The target is an aldolase from Alphaproteobacteria, possibly a single domain of it: MNEVFEDRKKGFEKKYELDKDLEFRVLARRDKLFGAWLAEIQGLSGEEAQEYVRHIAQSNFKEPGDQDMFDQALSDFSSKGISMSISELQEKLSLFFHEAKKQIDEE

The starting binder is a nanobody, numbered sequentially along its chain: QVQLQESGGGLVQAGGSLRLSCAASGSDFMIIAAGWYRQAPGKLRELVAAIPGGDRTNYADSVKGRFTISRDNAKNTVYLQMNSLKAEDTAVYYCNAFIGVEDDLDDYWGQGTQVTVSS

Modelled complex:
């Protein structure tokens, strides 16, 4: 396995072990927000958007890491002619993580 | 509308066992992730056990080896089996579940169930 990828994965998991008391709720909210953004970019609305969000969130919770979610998003974007990079997806996911944590802390 | 209802709490002597249930009611929904929290008087609410997705489970160090979280998807119910109970386990236990419904995707809290462990 790539050493850089493995180091990032281990660091990410270690951080979440230290923040256990809110961890799964924050990640769930993050994926909901991210999925909604992905749906918006694709022009989905109403029921289609909500089903897309549920699918994204459900698939991401089955396995650790976010690779399946990114692969799904890039495949969907490519089928619609939308240009997007892994770097941009990672950046947006980080922004939604911070927003999710803010929302959960205010609850 | 999705509602979560905890049950199974009560008074138990130290060393005893309790099984908490968190039943989700409503139609056309799926539990994606769930967890049990507890809050003792004068303390912050803390995560005790979680199923963050799939068959994975996480536990607070203070309960590891004594508590077991599980779920029954056919009944839309999450369980917390609590063994070897100690006075420090006395708290109100809350379940939280991340649930997908046709027009909604959010987490929900139950109302809580009191667990009291006497010596």
């Amino acid at each position: 396995m790539n050493e850089v990828f493995e180091d990032r994965k281990k660091g990410f998991e270690k951080k979440y072990e230290l923040d256990k008391d809110l961890e799964f709720r924050v990640l769930a909210r993050r994926d909901k927000l991210f999925g909604a953004w992905l749906a918006e970019i694709q022009g989905l609305s109403g029921e289609e958007a909500q089903e897309y969000v549920r699918h994204i969130a459900q698939s991401n919770f089955k396995e650790p890491g976010d690779q399946d979610m990114f692969d799904q998003a890039l495949s969907d974007f490519s089928s619609k002619g939308i240009s997007m990079s892994i770097s941009e997806l990672q950046e947006k996911l980080s922004l939604f993580f911070h927003e999710a944590k803010k929302q959960i802390d205010e609850e | 509308q999705v509602q979560l209802q905890e049950s199974g709490g009560g008074l138990v002597q130290a060393g005893g066992s309790l099984r908490l249930s968190c039943a989700a009611s409503g139609s056309d929904f799926m539990i994606i992730a769930a967890g049990w929290y507890r809050q003792a008087p004068g303390k912050l609410r803390e995560l005790v056990a979680a199923i963050p997705g799939g068959d994975r489970t996480n536990y607070a160090d203070s309960v590891k080896g004594r508590f077991t979280i599980s779920r029954d998807n056919a009944k839309n119910t999450v369980y917390l089996q609590m063994n070897s109970l100690k006075a420090e386990d006395t708290a109100v236990y809350y379940c939280n579940a991340f649930i997908g419904v046709e027009d909604d995707l959010d987490d929900y809290w139950g109302q809580g169930t009191q667990v009291t462990v006497s010596s």

Every structure and outcome here is a computed view of the interface, not a laboratory measurement.

Problem: The starting nanobody is the first template, the design that a candidate is built on and compared with. What does the mutation P52L in its CDR2 do?

Solution: Predicted binding is reduced. P52 only grazes target F24 and F61, and with leucine there the nanobody cannot be placed reliably, so no new contacts explain the loss. The template stays.

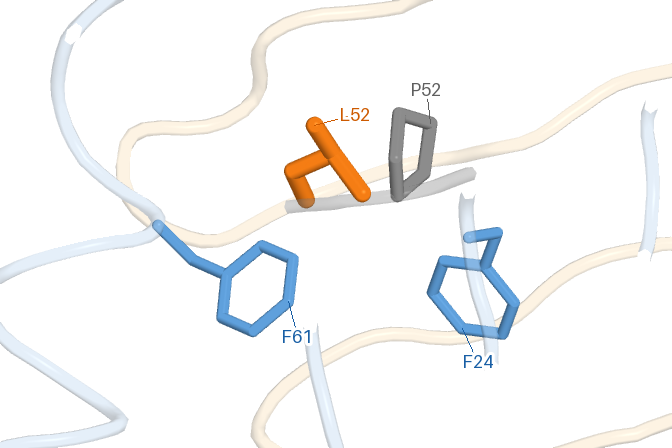
P52L is shown with target F24 and F61, with the old side chain gray, the new one orange and target residues blue. Here and below, any dashes link polar atoms that lie close in one sampled model; a bond that most other predictions lack is treated as absent in the text.

Problem: What happens when G35A in CDR1 is combined with F98V and D103I in CDR3?

Solution: The combination is predicted to be damaging and is dropped. In the template, F98 rests against target A28 and F61, while G35 and D103 lightly touch target F24 and Q50, respectively. The candidate has no dependable pose, and no single mutation can be blamed.

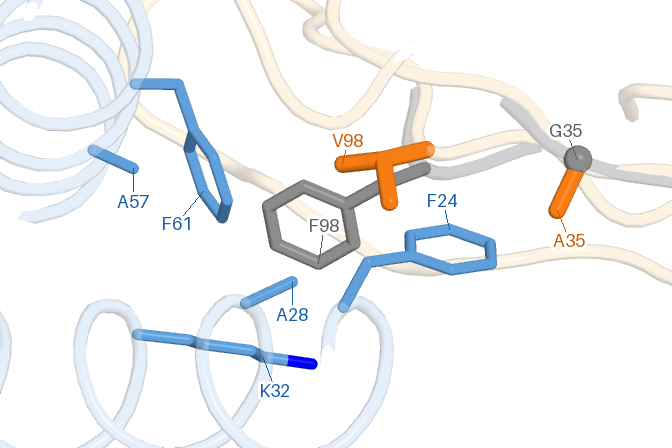
F98V and G35A are overlaid on the template's pose, with target F24, A28, K32, A57 and F61.

Problem: How does V101P in CDR3 fare?

Solution: It lowers predicted binding and is not kept. V101 makes only marginal contact with target R54, and the candidate's placement is uncertain. Proline restricts the backbone and removes an amide hydrogen, so it may disturb the loop's shape.

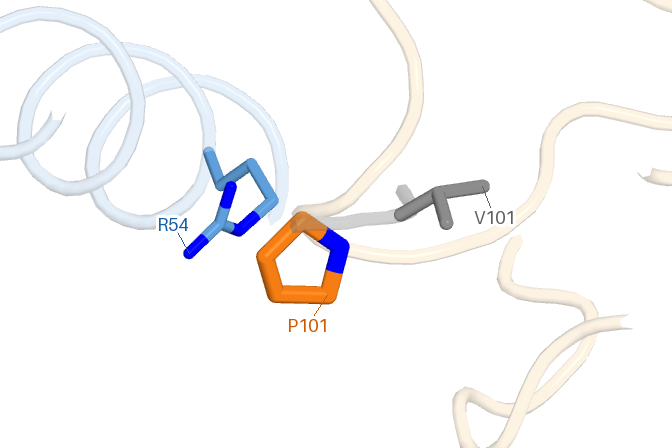
V101P is overlaid on the template's pose beside target R54.

Problem: What is the effect of A33I in CDR1, G53V in CDR2 and D104E in CDR3?

Solution: Predicted binding falls, and the template stands. A33 packs against target F24, G53 brushes target F61, and D104 skims target Q50 and R54. Isoleucine might crowd F24, but the candidate yields no trustworthy pose in which to check this.

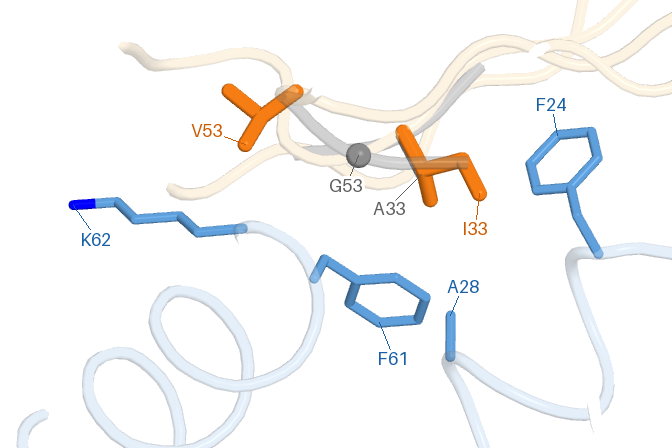
A33I and G53V appear with target F24, A28, F61 and K62.

Problem: How does the template respond to I32L in CDR1 with G100N and D106S in CDR3?

Solution: The set is predicted to be damaging and is discarded. I32 lies against target Q58 and F61, G100 grazes target R54, and D106 forms a salt bridge with target R29. Serine cannot supply that charge, a plausible cost, although the new contacts remain unresolved.

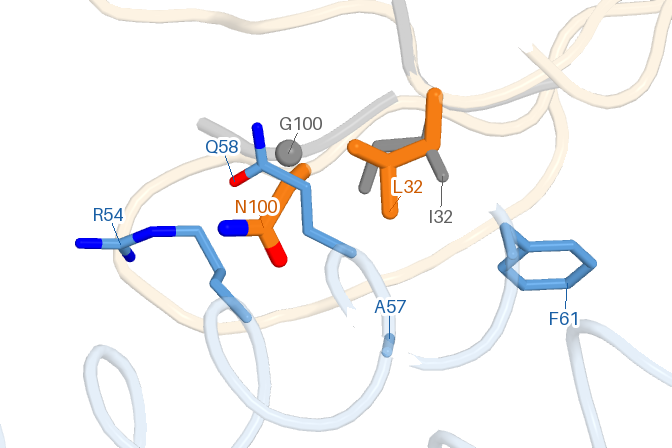
I32L and G100N are laid onto the template's pose, with target R54, A57, Q58 and F61.

Problem: What follows from R56M in CDR2 together with N96R and G100A in CDR3?

Solution: Modelled binding is reduced, so the template is retained. There, R56 touches target P64, N96 packs against target F24 and R25, and G100 just reaches target R54. An arginine at 96 could crowd or repel R25, but the candidate has no reliable pose and its mutations are not separated.

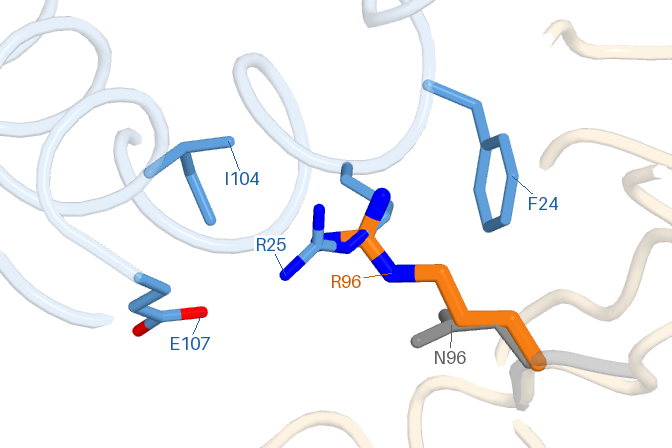
N96R is laid onto the template's pose, with target F24, R25, I104 and E107.

Problem: What do G53L and R56S in CDR2 do alongside V101T in CDR3?

Solution: Predicted binding is improved. Where G53 hardly met target F61, L53 makes a backbone-to-backbone hydrogen bond with it and packs against target K62. S56 keeps the contact with target P64, and T101 turns a glancing touch on target R54 into a backbone hydrogen bond. Binder P52 also gains packing on target F61, and binder F98 on target A57. A closer fit around F61 may explain the gain, though the credit belongs to the set. All three mutations enter the template.

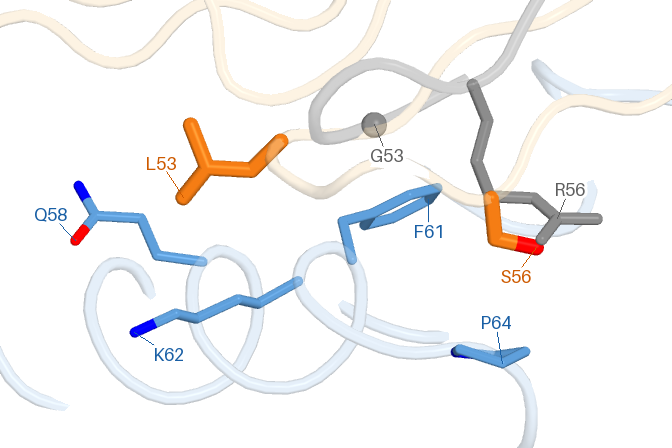
G53L and R56S are shown with target Q58, F61, K62 and P64.

Problem: On this new template, what does F98V do alone?

Solution: It is predicted to be strongly damaging and is rejected. The F98 ring spans target A28, A57 and F61, and with valine no convincing pose emerges. In this template, the smaller side chain probably leaves that hydrophobic patch poorly covered.

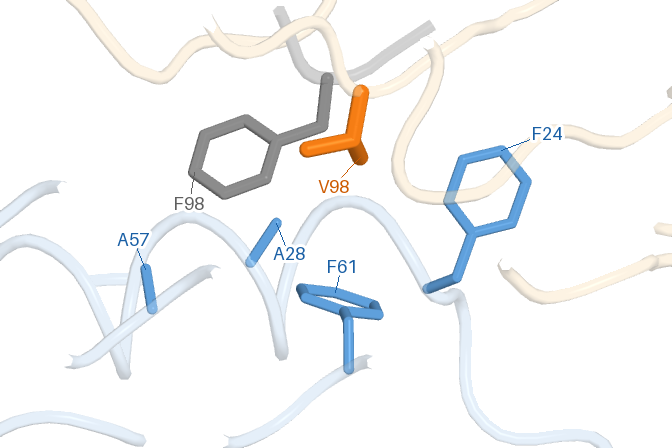
F98V is shown with target F24, A28, A57 and F61.

Problem: What if F98V comes with E102K and D104E, also in CDR3?

Solution: Predicted binding again drops sharply, and the template is unchanged. E102 only brushes target Q50 and R54, and D104 has no stable partner. The candidate cannot be positioned with confidence, and these peripheral mutations evidently do not make up for removing the ring from target A28, A57 and F61.

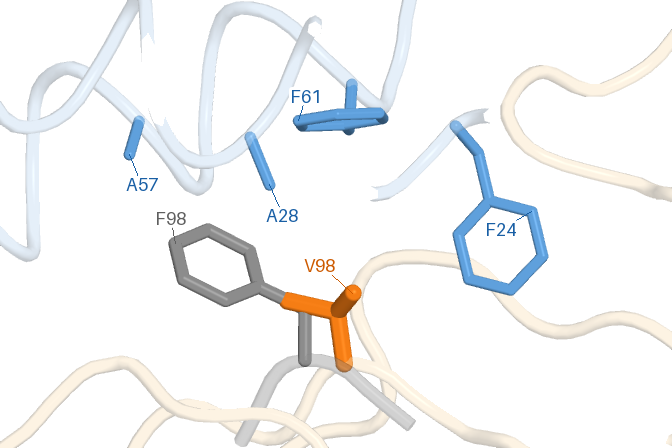
The F98V mutation of this candidate appears with target F24, A28, A57 and F61.

Problem: What if F98V comes with M30I in CDR1 and P52L in CDR2?

Solution: This combination is predicted to be advantageous and becomes the template. I30 keeps the contact with target Q58, and L52 keeps that with target F61. V98 packs against target F24 and A28, giving up A57 and F61. Binder L105 moves from target V53 to A57, while binder S56 leaves target P64.

P52L and F98V are each unfavorable alone on earlier templates, so context matters. One possible reading is that L52 and L105 cover surface vacated by the ring, but no candidate isolates this effect or the part played by M30I.

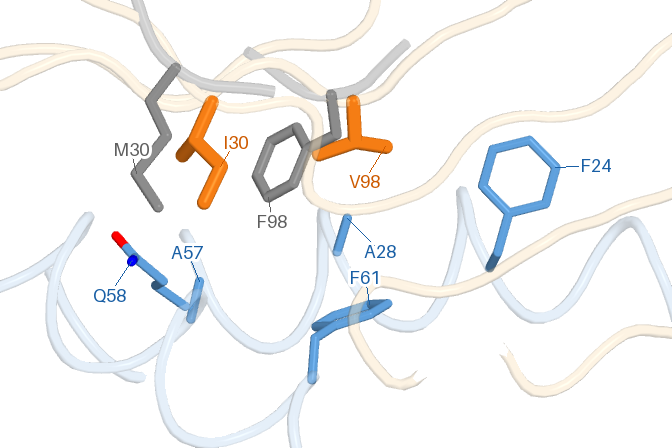
F98V and M30I are drawn with target F24, A28, A57, Q58 and F61.

Problem: How does G100Y in CDR3 affect the updated template?

Solution: Predicted binding is greatly reduced, so glycine stays. G100 scarcely touches target R54, whereas tyrosine packs against target R54 and Q58 and hydrogen bonds to Q58. Meanwhile, binder I30 loses target Q58 and binder L105 loses target A57. The ring may be too bulky for a good overall fit, despite the contacts it adds.

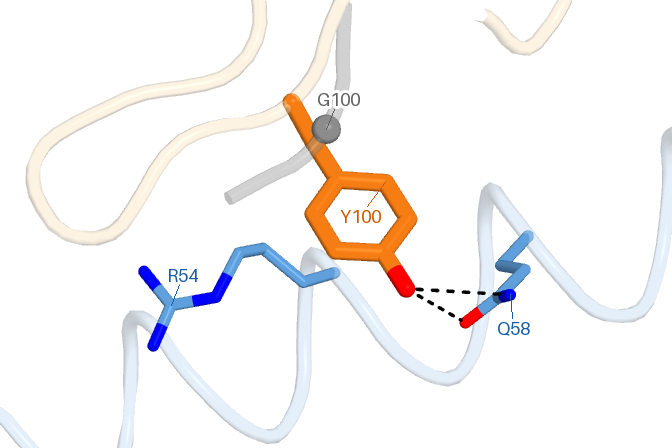
G100Y is shown with target R54 and Q58.

Problem: What does the CDR3 mutation D104E do by itself?

Solution: It is predicted to be damaging and is not adopted. The charge is conserved, but the longer side chain trades a faint contact with target K32 for a faint one with target Q50. Aspartate may hold its charge nearer the lysine, though such light contacts explain little.

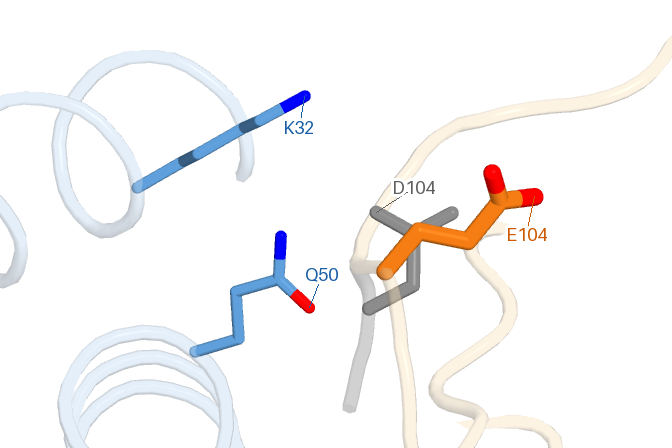
D104E is shown with target K32 and Q50.

Problem: How does a candidate with Y59R in CDR2 and T101S and D104P in CDR3 compare?

Solution: Its predicted binding is far weaker, and it is set aside. Position 59 has no lasting target contact before or after, and S101 preserves the backbone hydrogen bond to target R54. P104 leaves the vicinity of target K32 to pack against target V53 and R54. Binder L105 gains contact with target D31 but loses its backbone hydrogen bond to K32, and binder I30 loses target Q58. Proline may reshape the loop at a cost that a new salt bridge from binder D106 to K32 cannot repay.

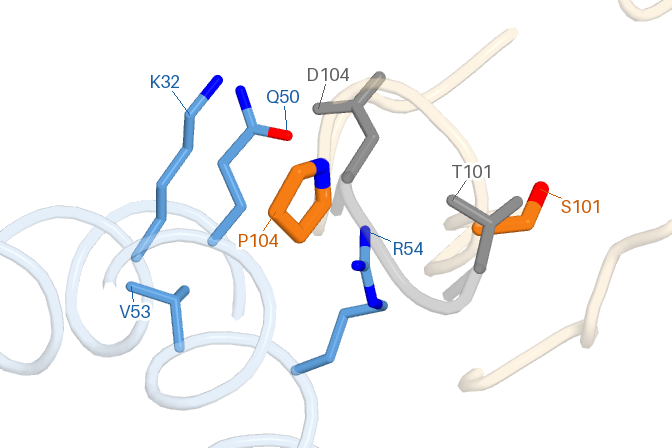
D104P and T101S appear with target K32, Q50, V53 and R54.

Problem: What does G100A in CDR3 do by itself?

Solution: It improves predicted binding and joins the template. Alanine packs against target R54, which glycine only grazed. Binder E102 gains a backbone hydrogen bond to R54, and binder N58 meets target D21. A methyl group seems to suit this space, and may also steady the loop.

Binder I30 and L105 lose target Q58 and A57, just as with G100Y, so those losses alone cannot explain the tyrosine result. The earlier setback with G100A may stem from its companions, R56M and N96R, or from the different template.

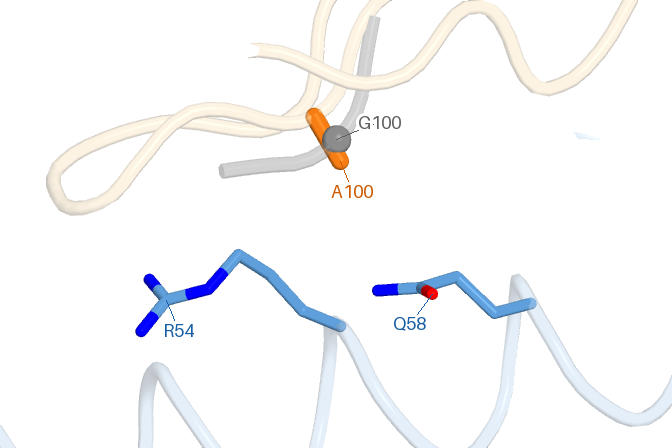
G100A is shown with target R54 and Q58.

Problem: What comes of I32L in CDR1 with E102K and L105I in CDR3?

Solution: The set is predicted to be severely damaging, and the template holds. L32 adds target A57 to its contacts with Q58 and F61, and K102 retains the backbone hydrogen bond to target R54. I105 packs against target K32, V53 and R54 but lacks leucine's backbone hydrogen bond to K32. The nanobody shifts, with CDR2 gaining contacts at target F61, E63 and P64 while binder Y37, L47 and A50 all let go of target F24. Uncovering that aromatic ring is a likely cost.

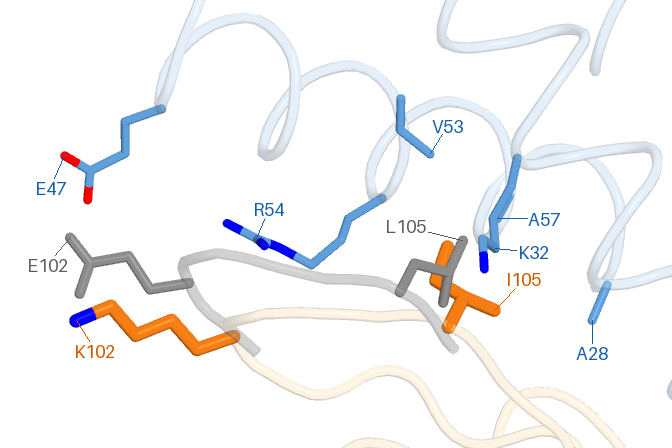
L105I and E102K are drawn with target A28, K32, E47, V53, R54 and A57.

Problem: And what of I32L with the CDR3 mutations N96D and D107L?

Solution: Predicted binding is much reduced, and none is carried forward. L32 again adds target A57. D96 only skims target F24, where asparagine packed against F24 and R25. L107 touches those same target residues but cannot form aspartate's salt bridges to target R25 and R29. As the binder moves, Y37 reaches target D21 and L52 reaches target E63 and P64, but Y37 and L47 lose F24 and L53 loses its packing on target F61. Lost charge pairing and poorer cover of F24 probably both contribute.

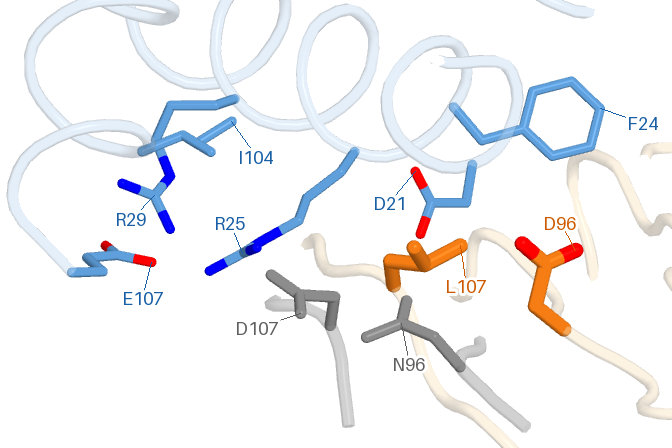
D107L and N96D appear with target D21, F24, R25, R29, I104 and E107.

Problem: What is the result of A100F, T101S and D107E, all in CDR3?

Solution: They are predicted to be highly damaging together and are dropped. In the template, A100 packs against target R54, T101 makes a backbone hydrogen bond to it, and D107 pairs with target R25 and R29. No reliable pose shows what replaces these contacts. Bulk at 100 is a reasonable suspect given G100Y, but the other mutations may contribute.

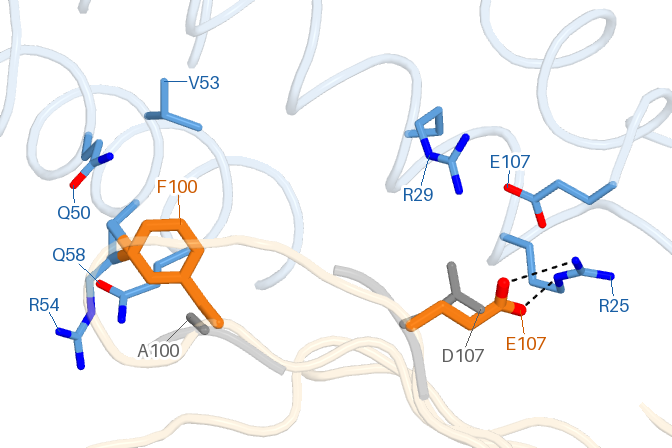
D107E and A100F are overlaid on the template's pose, with target R25, R29, Q50, V53, R54, Q58 and E107.

Problem: How do I32L in CDR1, L52I in CDR2 and E102R in CDR3 fare together?

Solution: Predicted binding is reduced, and the template is kept. L32 adds target A57 and I52 still packs against target F61, but R102 loses the backbone hydrogen bond to target R54, and binder N58 loses target D21. A positive charge near R54 may be unfavorable, although E102R is not tested alone.

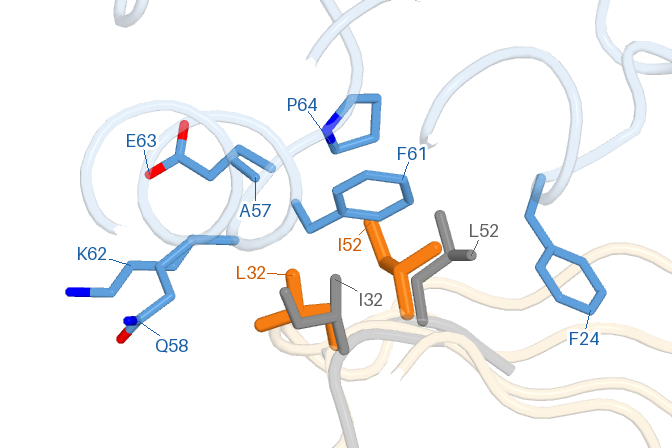
I32L and L52I are shown with target F24, A57, Q58, F61, K62, E63 and P64.

The best design overall is the template completed by G100A: QVQLQESGGGLVQAGGSLRLSCAASGSDFIIIAAGWYRQAPGKLRELVAAILLGDSTNYADSVKGRFTISRDNAKNTVYLQMNSLKAEDTAVYYCNAVIATEDDLDDYWGQGTQVTVSS

It carries M30I, P52L, G53L, R56S, F98V, G100A and V101T. Its predicted binding is greatly improved over the start, and its interface is modelled with moderate confidence.

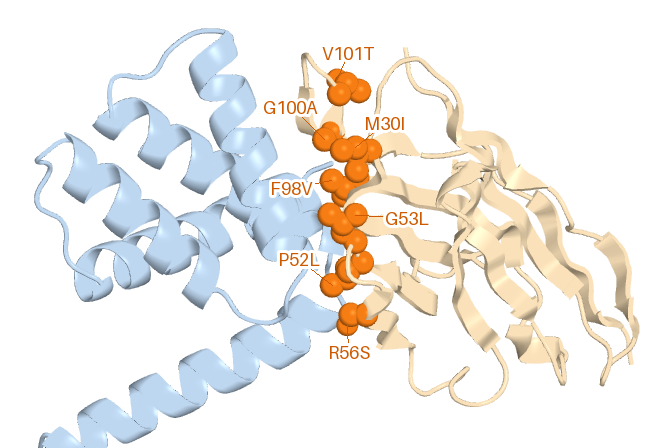
The whole final complex is shown with the target pale blue, the binder pale orange and the side chains that differ from the start as orange spheres.

The predictions favor a binder that covers target F24 and F61 with closely fitting, mostly hydrophobic side chains. Binder A33, Y37, L47, A50, N96 and V98 surround F24, while I32, A33, L52 and L53 meet F61 and G54 hydrogen bonds to its backbone. These positions are best chosen together, since valine at 98 is favored only in the company of I30 and L52.

Opposite the target's basic residues, the predictions favor aspartates in CDR3. In the final model, D104 pairs with target K32, D106 with R29, and D107 with R25 and R29, while binder W109 packs against R25. Beside target R54, the preference is for a small alanine at 100, followed by backbone hydrogen bonds from T101 and E102. Leucine at 105 supplies both packing and a backbone hydrogen bond to target K32.

The predictions argue against an aromatic ring at binder position 100 and glutamate at 104, and against proline at 101. With less certainty, because the mutations come in groups, they also disfavor proline at 104, a charge at 96, a positive charge at 102, leucine at 32 and replacement of D106 or D107. Extra local contacts do not improve predicted binding in candidates that loosen their hold on target F24 or give up the salt bridges to R25 and R29.